# Reading a Helical Binder Against the NttA Domain

The target is the T2SS substrate NttA domain-containing protein from Legionella.

Target sequence: MSRKFLIATTIAVSSSFIPFISNADDTATKSAPSTSSSSGEMSKDSWLNSMTPMLPDLICKGFMQDTDLKKRFDEIKMTYEKCVSLIPGSAKKCQDQIYASIPDKINSETAGTWGKTLGECIGKDFAEKYLIPK

Starting binder sequence: QELEKIEEELIEIAKKMFGDFGDDDKENIKELKEFIKEAYFKFKSSGNGNIKEFQQILIYYLFIFFMQFSLRRKVKKILLKWKNRKKQ

Predicted complex (target, then binder):
Amino acid sequence: MSRKFLIATTIAVSSSFIPFISNADDTATKSAPSTSSSSGEMSKDSWLNSMTPMLPDLICKGFMQDTDLKKRFDEIKMTYEKCVSLIPGSAKKCQDQIYASIPDKINSETAGTWGKTLGECIGKDFAEKYLIPK
Amino acid sequence: QELEKIEEELIEIAKKMFGDFGDDDKENIKELKEFIKEAYFKFKSSGNGNIKEFQQILIYYLFIFFMQFSLRRKVKKILLKWKNRKKQ
Repeated sequence: MSRKFLIATTIAVSSSFIPFISNADDTATKSAPSTSSSSGEMSKDSWLNSMTPMLPDLICKGFMQDTDLKKRFDEIKMTYEKCVSLIPGSAKKCQDQIYASIPDKINSETAGTWGKTLGECIGKDFAEKYLIPK
Repeated sequence: QELEKIEEELIEIAKKMFGDFGDDDKENIKELKEFIKEAYFKFKSSGNGNIKEFQQILIYYLFIFFMQFSLRRKVKKILLKWKNRKKQ
């Protein structure tokens, strides 16, 4: 298999992500990839807009599934619902910070790079604001 | 066979991005493999063989995986630094 056949989803790790593949198989939904690119690329706006509504649930479920992070959440009484209410602020701040740097077209390699960059920014902002004492 | 080659390529890309998966390499590789397996199964089950659609789905899911992974890793690093300062 050549490198140009790259595959990934979070669905095997969390069943809450599965529905969009089943319901978005026609690729017309907001969470489905855009097919306007002939090279397997996605525009940066399409990419960001499809992700943004999902981030609070995805991120906070990931926190609850991690033993160490769940322990910290319990220590400070951070509930899933509170986490979901707080993530949008950190996510918007970080998206705004990196937007100009993101290439106009995203492929599988750049999706990973900018996924890492965004995740590190959101994780830093959220942890410093809410998970450690000031 | 085909799935295994896809998994190997994506694991190599992940290792390039993070250097490695840290001390939890086996668990992180397992998590990535389950993610890839589910996406591949859903694609095959659709009956639609349009590889460009599959590649677009991959872009979305690679972002999700690496965003979540790097986010948790960063939070853990910050908590560890705070815990070490607390010991002064």

Every structure and every outcome described here is a model's prediction; none was measured in an experiment.

## The outer helices and the edges of helix 3

The first variant paired E9D, on helix 1 of the binder, with S46A, on helix 2. Neither Glu9 nor Ser46 had a steady contact with the target. E9D + S46A in the binder was predicted to leave binding as it was, so the starting design remained the incumbent. Asp9 and Ala46 made no steady contact either. Both changes were small and sat away from the interface, which probably explains the result.

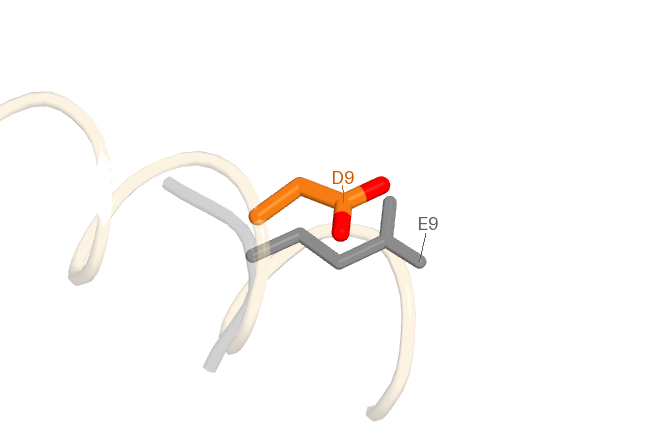
Close-up of E9D, with the old side chain in gray and the new one in orange, the old binder laid onto the new pose; no target residue (these would be blue) is close enough to be drawn. These views use one predicted model apiece and draw its polar contacts as dashes; the discussion ignores those that don't recur across predictions.

The next variant moved to helix 3 with L62F + S70N. Leu62 lay against the target's Ser108, while Ser70 touched the target's Lys116 and hydrogen-bonded to its backbone. Carrying L62F + S70N, the binder was predicted to bind like the incumbent, which stayed in place. Phe62 kept Ser108, and Asn70 kept its contact with Lys116 but not the hydrogen bond. Asn is still small and polar, which may be why the loss cost little.

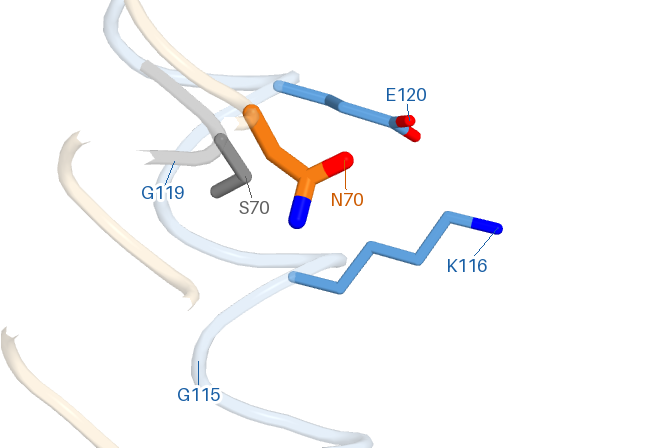
Close-up of S70N beside the target's Gly115, Lys116, Gly119 and Glu120.

K5M + F35I followed. Lys5, on helix 1, touched nothing on the target; Phe35, on helix 2, rested on the target's Ala8. The K5M + F35I mutant was expected to bind the target just as the incumbent did, and the incumbent was kept. Ile35 no longer reached Ala8, and Met5 found no partner. The likely reading is that Phe35's single contact, with a very small side chain, contributed little.

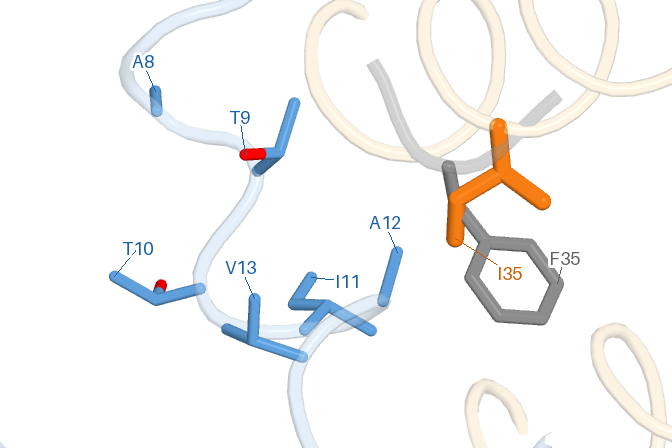
Close-up of F35I near the target's Ala8 to Val13.

K5E + K42Y replaced two lysines, on helices 1 and 2, that had no steady target contact. Bearing these substitutions, the binder was predicted to bind with unchanged strength, and the incumbent stood. Neither Glu5 nor Tyr42 gained a steady contact. Elsewhere, Gln56 of the binder let go of the target's Gly40. Reversing the charge at position 5 apparently mattered little, as might be expected of a residue with no close partner.

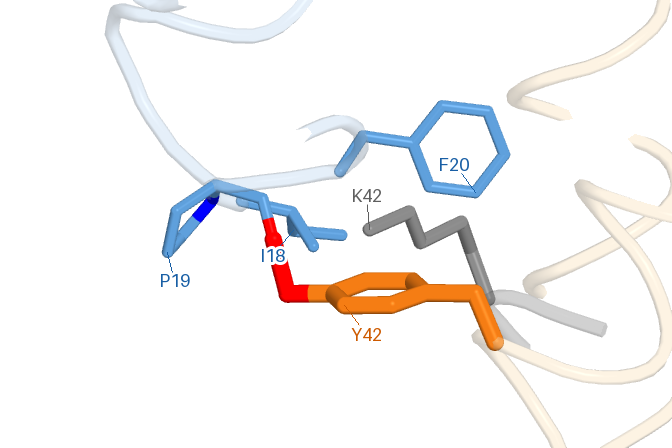
Close-up of K42Y, the old binder laid onto the new pose, with the target's Ile18, Pro19 and Phe20.

F35K + I78A returned to Phe35 and its Ala8 contact, and added Ile78, near the end of helix 3, which packed against the target's Lys124, Ala127 and Ile132. F35K + I78A in the binder was predicted to leave binding unchanged, with no new incumbent. Lys35 made no steady contact, and Ala78 only grazed Ala127 and Ile132. Ala is much smaller than Ile, so the thinner contact makes sense; the neighboring residues of helix 3 may have made up for it.

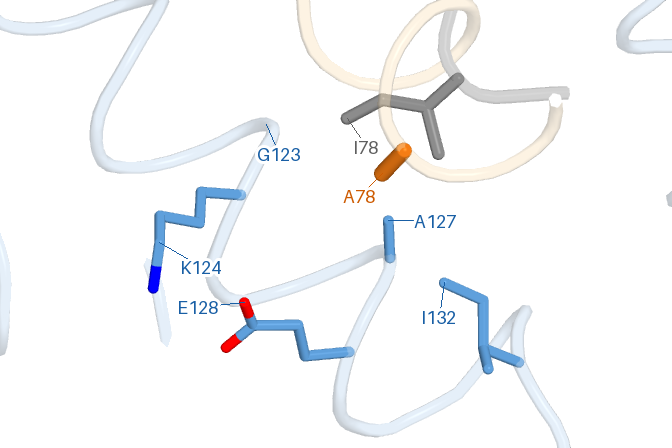
Close-up of I78A beside the target's Gly123, Lys124, Ala127, Glu128 and Ile132.

## Tyr60 and its surroundings

E9Q + Y60F came next. Glu9 was still without a contact, but Tyr60, on helix 3, sat among the target's Phe20, Ser50, Met51 and Met54. Carrying E9Q + Y60F, the binder was predicted to bind about as well as the incumbent, which was retained. Phe60 held Ser50, Met51 and Met54 and exchanged Phe20 for Phe17. Losing the hydroxyl while keeping the aromatic ring seems to have preserved most of the packing.

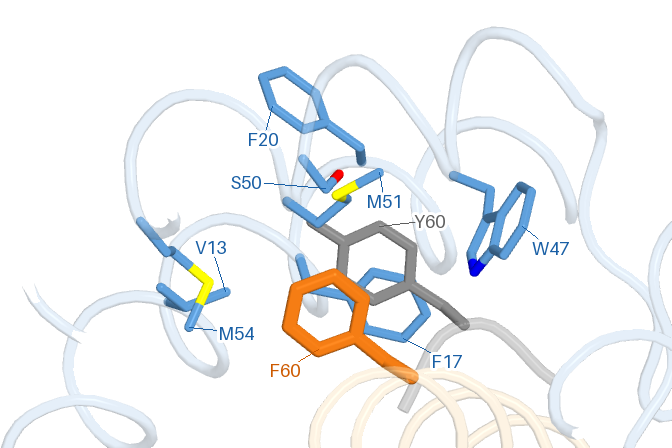
Close-up of Y60F among the target's Val13, Phe17, Phe20, Trp47, Ser50, Met51 and Met54.

Y60R + F65V made a harsher change to the same Tyr60, alongside Phe65, which had no steady target contact. The Y60R + F65V mutant was expected to bind just as the incumbent did, and nothing was carried forward. Arg60 gave up all of Tyr60's partners and packed on the target's Met42 instead, while the backbone of the binder's Met17 gained a hydrogen bond to Lys116. That the result held level is not obvious from the contacts, though the new ones may have compensated.

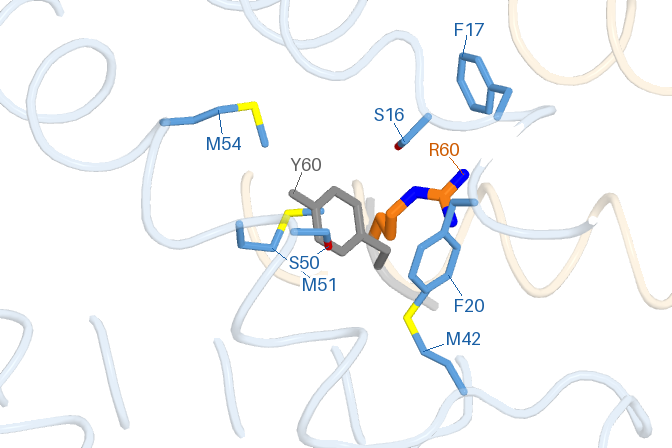
Close-up of Y60R with the target's Ser16, Phe17, Phe20, Met42, Ser50, Met51 and Met54.

E38Q + R72N touched helices 2 and 3. Glu38 lay on the target's Ile11, and Arg72 on Gly62 and Leu69. Bearing these substitutions, the binder was predicted to bind with the same strength, and the incumbent was unchanged. Gln38 lost Ile11. Asn72 kept Leu69 and hydrogen-bonded to the backbone of Gly62. A polar side chain shorter than Arg could evidently still serve at position 72.

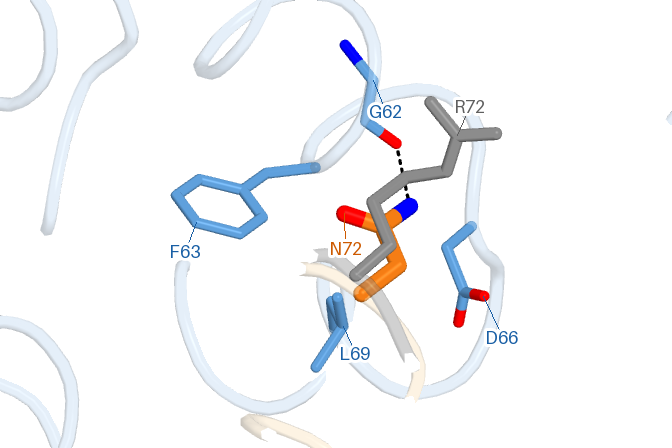
Close-up of R72N at the target's Gly62, Phe63, Asp66 and Leu69.

K5F + F35I tested Ile35 again, now with Phe in place of the contactless Lys5. K5F + F35I in the binder was predicted to make no real difference to binding, and the incumbent held. Phe5 found no steady contact, while Ile35 moved from Ala8 to the target's Thr10. The shift in partner suggests a loosely defined contact at position 35.

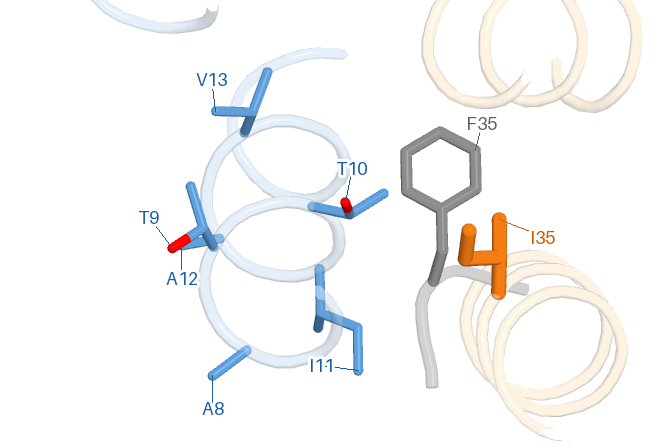
Close-up of F35I, in the variant with K5F, near the target's Ala8 to Val13.

Y61Q + I78E changed two residues of helix 3. Tyr61 touched the target's Ala8 and Ile11; Ile78 packed on Lys124, Ala127 and Ile132. Carrying Y61Q + I78E, the binder was predicted to bind on a par with the incumbent, which remained. Gln61 lost both contacts. Glu78 kept Lys124 and Ala127 but came close to the target's Glu128, a like charge. Its opposite charge to Lys124 may have offset that repulsion.

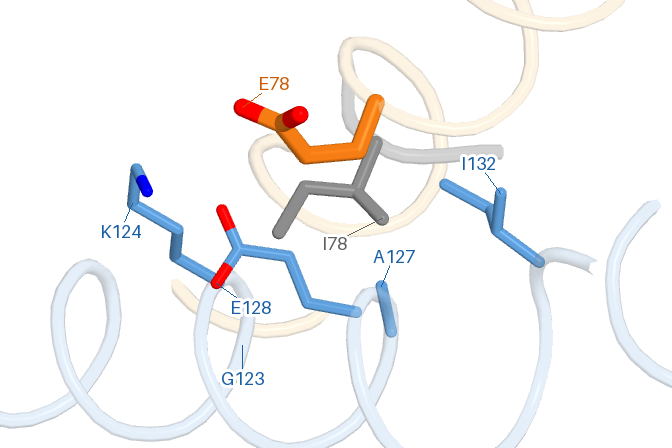
Close-up of I78E beside the target's Gly123, Lys124, Ala127, Glu128 and Ile132.

## Outward-facing positions and the aromatic pocket

L10N + E34V changed Leu10 on helix 1 and Glu34 on helix 2, neither in steady contact with the target. The L10N + E34V mutant was expected to bind the target more avidly than the incumbent. Both changes were carried forward, making this design the new incumbent. Asn10 and Val34 still made no steady contact, and a few contacts elsewhere disappeared, including that of Met67 with the target's Leu55. The contacts do not explain the gain, and the two changes cannot be separated.

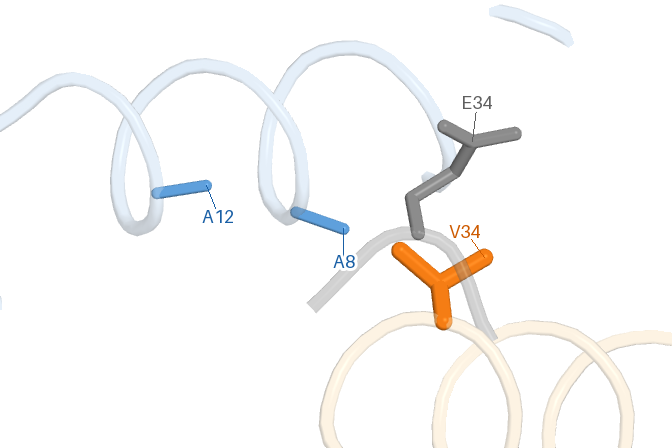
Close-up of E34V near the target's Ala8 and Ala12.

M17Y + F63V was built on that incumbent. Met17, on helix 1, packed on the target's Gly112, Thr113 and Lys116. Phe63, on helix 3, filled a pocket formed by Trp47, Met51, Trp114, Gly115 and Leu118. Bearing these substitutions, the binder was predicted to bind less strongly, so neither was kept. Tyr17 held only Gly112, and Val63 lost Trp114, Gly115 and Leu118 while picking up Ala111. Val is smaller than Phe and has no aromatic ring, so it probably filled the pocket poorly, though M17Y may share the blame.

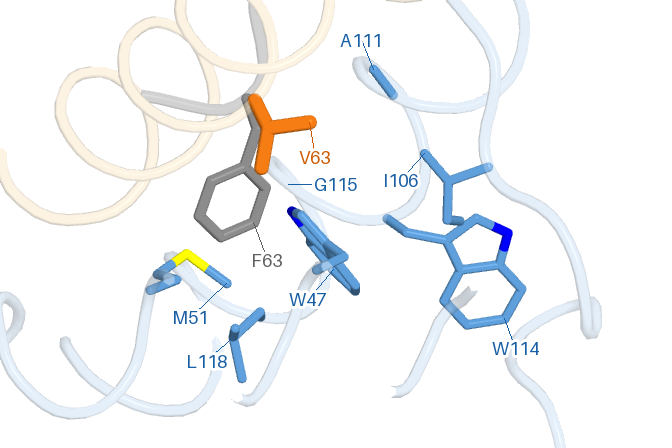
Close-up of F63V in the target's pocket of Trp47, Met51, Ile106, Ala111, Trp114, Gly115 and Leu118.

Q56M + S70I replaced two polar residues of helix 3. Gln56 packed on the target's Met42 and hydrogen-bonded to the backbone of Glu41; Ser70 did the same kind of double duty at Lys116. Q56M + S70I in the binder was predicted to weaken binding, and the incumbent stayed. Met56 made no steady contact, while Ile70 packed on Lys116 and Glu120 without a hydrogen bond. Neither new side chain can hydrogen-bond, a plausible reason for the loss, but the variant does not say which change mattered more.

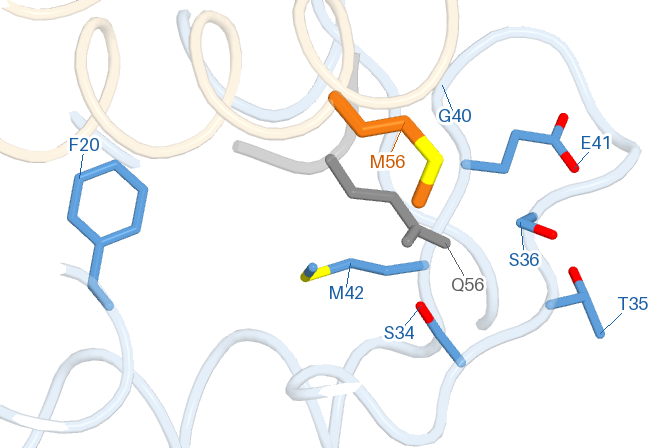
Close-up of Q56M with the target's Phe20, Ser34 to Ser36, Gly40, Glu41 and Met42.

## The loop and the tail

D24N + R85T altered Asp24, in the loop after helix 1, and Arg85, close to the end of helix 3. Neither had a steady target contact. Carrying D24N + R85T, the binder was predicted to bind better than the incumbent. Both changes were kept, joining L10N and E34V in a new incumbent. Asn24 and Thr85 made no steady contact either, though the pose shifted and Arg72 regained the target's Gly62. Each change removed a charge, but the contacts do not show why that should help.

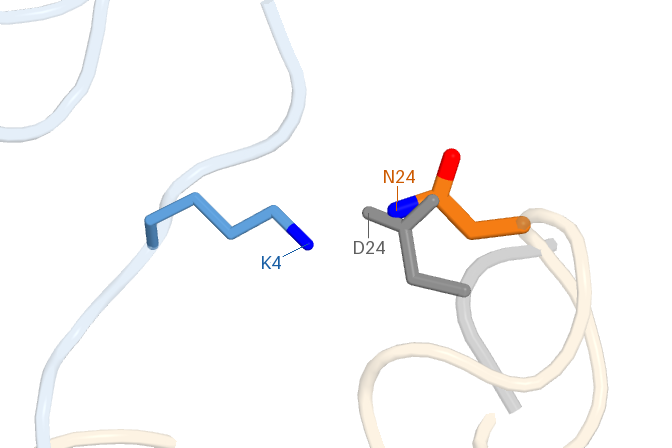
Close-up of D24N, with the target's Lys4 drawn.

## The face of helix 3

E53L + Y61R changed two helix 3 residues that had no steady target contact in this incumbent. The E53L + Y61R mutant was expected to bind the target far less avidly, and it was set aside. Leu53 still touched nothing steadily. Arg61 gained a hydrogen bond to the target's Ser15 and packed on Ile18, yet Gln56 lost its hydrogen bond to the backbone of Glu41. That loss may have contributed, but the contacts do not account for so large a drop.

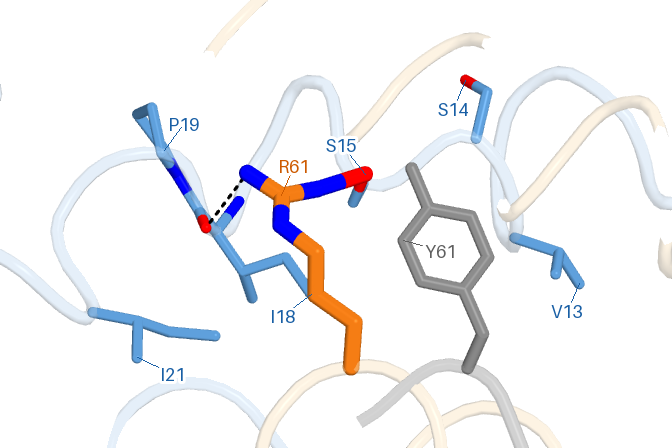
Close-up of Y61R with the target's Val13, Ser14, Ser15, Ile18, Pro19 and Ile21.

M67V + S70L went to the middle of the interface. Met67 packed on the target's Leu55, Ile59, Gly115 and Gly119, and Ser70 held Lys116 by packing and a backbone hydrogen bond. Bearing these substitutions, the binder was predicted to bind much less strongly; the incumbent stood. Val67 kept Leu55 and Gly115 and added Met51, but lost Ile59 and Gly119. Leu70 still packed on Lys116 without the hydrogen bond. A shorter side chain at 67 and a nonpolar one at 70 probably both hurt, in unknown proportion.

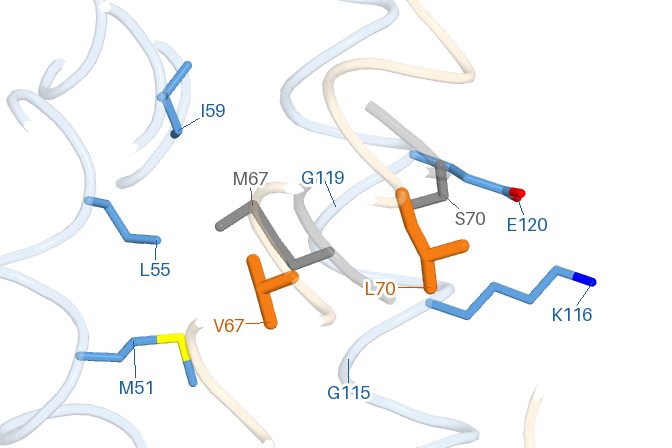
Close-up of M67V and S70L with the target's Met51, Leu55, Ile59, Gly115, Lys116, Gly119 and Glu120.

I57K + Y60L came next. Ile57 had no steady target contact, and Tyr60 packed on the target's Ser50 and Met51. I57K + Y60L in the binder was predicted to weaken binding, and neither change was adopted. Lys57 only brushed Ile21, while Leu60 kept Ser50 and swapped Met51 for Met42. The pose also moved, and Phe63 lost Trp114. Since Y60R had earlier held level without an aromatic ring, the disturbed packing around Phe63 is a likelier cause than the missing ring alone.

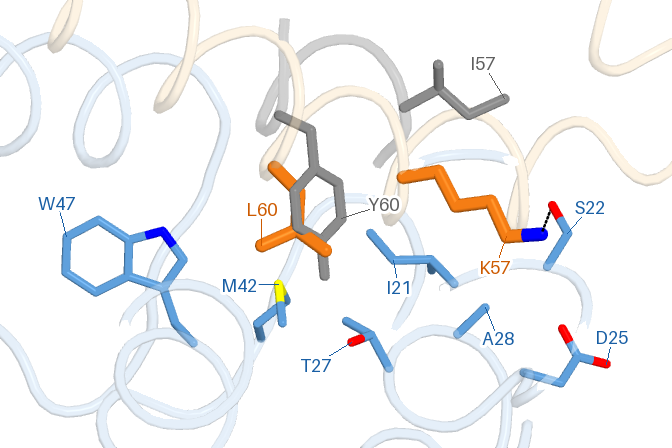
Close-up of Y60L and I57K with the target's Ile21, Ser22, Asp25, Thr27, Ala28, Met42 and Trp47.

## The final design

The best design carried L10N + E34V + D24N + R85T and was predicted to bind far better than the starting one.

Final binder sequence: QELEKIEEENIEIAKKMFGDFGDNDKENIKELKVFIKEAYFKFKSSGNGNIKEFQQILIYYLFIFFMQFSLRRKVKKILLKWKNTKKQ

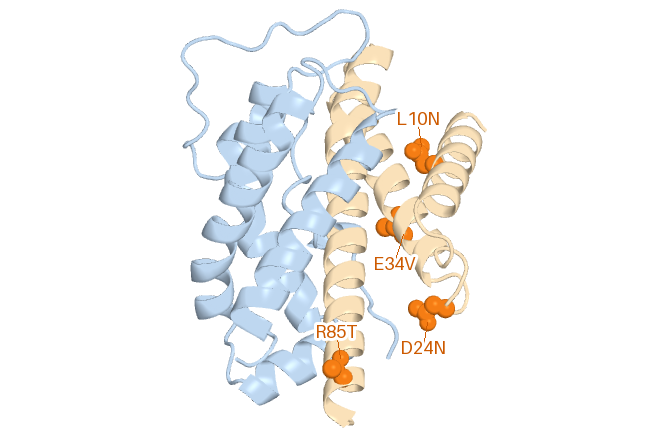
The whole final complex, with the target in pale blue, the binder in pale orange, and the side chains that differ from the start as orange spheres.

## What this target wants from a binder

The predictions favor one long helix, helix 3, laid along the target with a nonpolar stripe: Phe63, Met67, Leu71 and Val75. Phe63 appears to need a large aromatic side chain for the pocket around Trp47, Met51, Trp114 and Leu118, and Met67 a long, nonpolar one to reach Ile59 and Gly119. Shortening either came with weaker predicted binding, though always beside a second change. Leu71 and Val75 were never varied, so their importance rests on their contacts alone.

Polar residues appear to belong at the edges of this stripe. At position 70, Asn was tolerated, while the variants with Ile and Leu fared worse; a small polar side chain facing Lys116 is the safer choice, with the caveat that each came with a partner. Gln56, which reaches the backbone of Glu41, is also worth keeping, on similarly shared evidence. Lys76 forms a salt bridge with Asp66 and is a sensible residue to preserve, though it was not tested.

Other positions looked more forgiving. Tyr60 accepted Phe and Arg, but the variant pairing Leu there with I57K was weaker. Position 78 accepted Ala and even Glu, position 72 accepted Asn, and position 35 accepted Ile and Lys. Position 61 accepted Gln, whereas Arg there, together with E53L, accompanied a large predicted loss.

Finally, both predicted gains came from pairs of changes at positions without steady target contacts. Such positions deserve exploration, but the contacts offer no rule for choosing their side chains. What the predictions advise avoiding is clearer: trimming the nonpolar stripe, or trading its polar neighbors at 56 and 70 for greasy residues.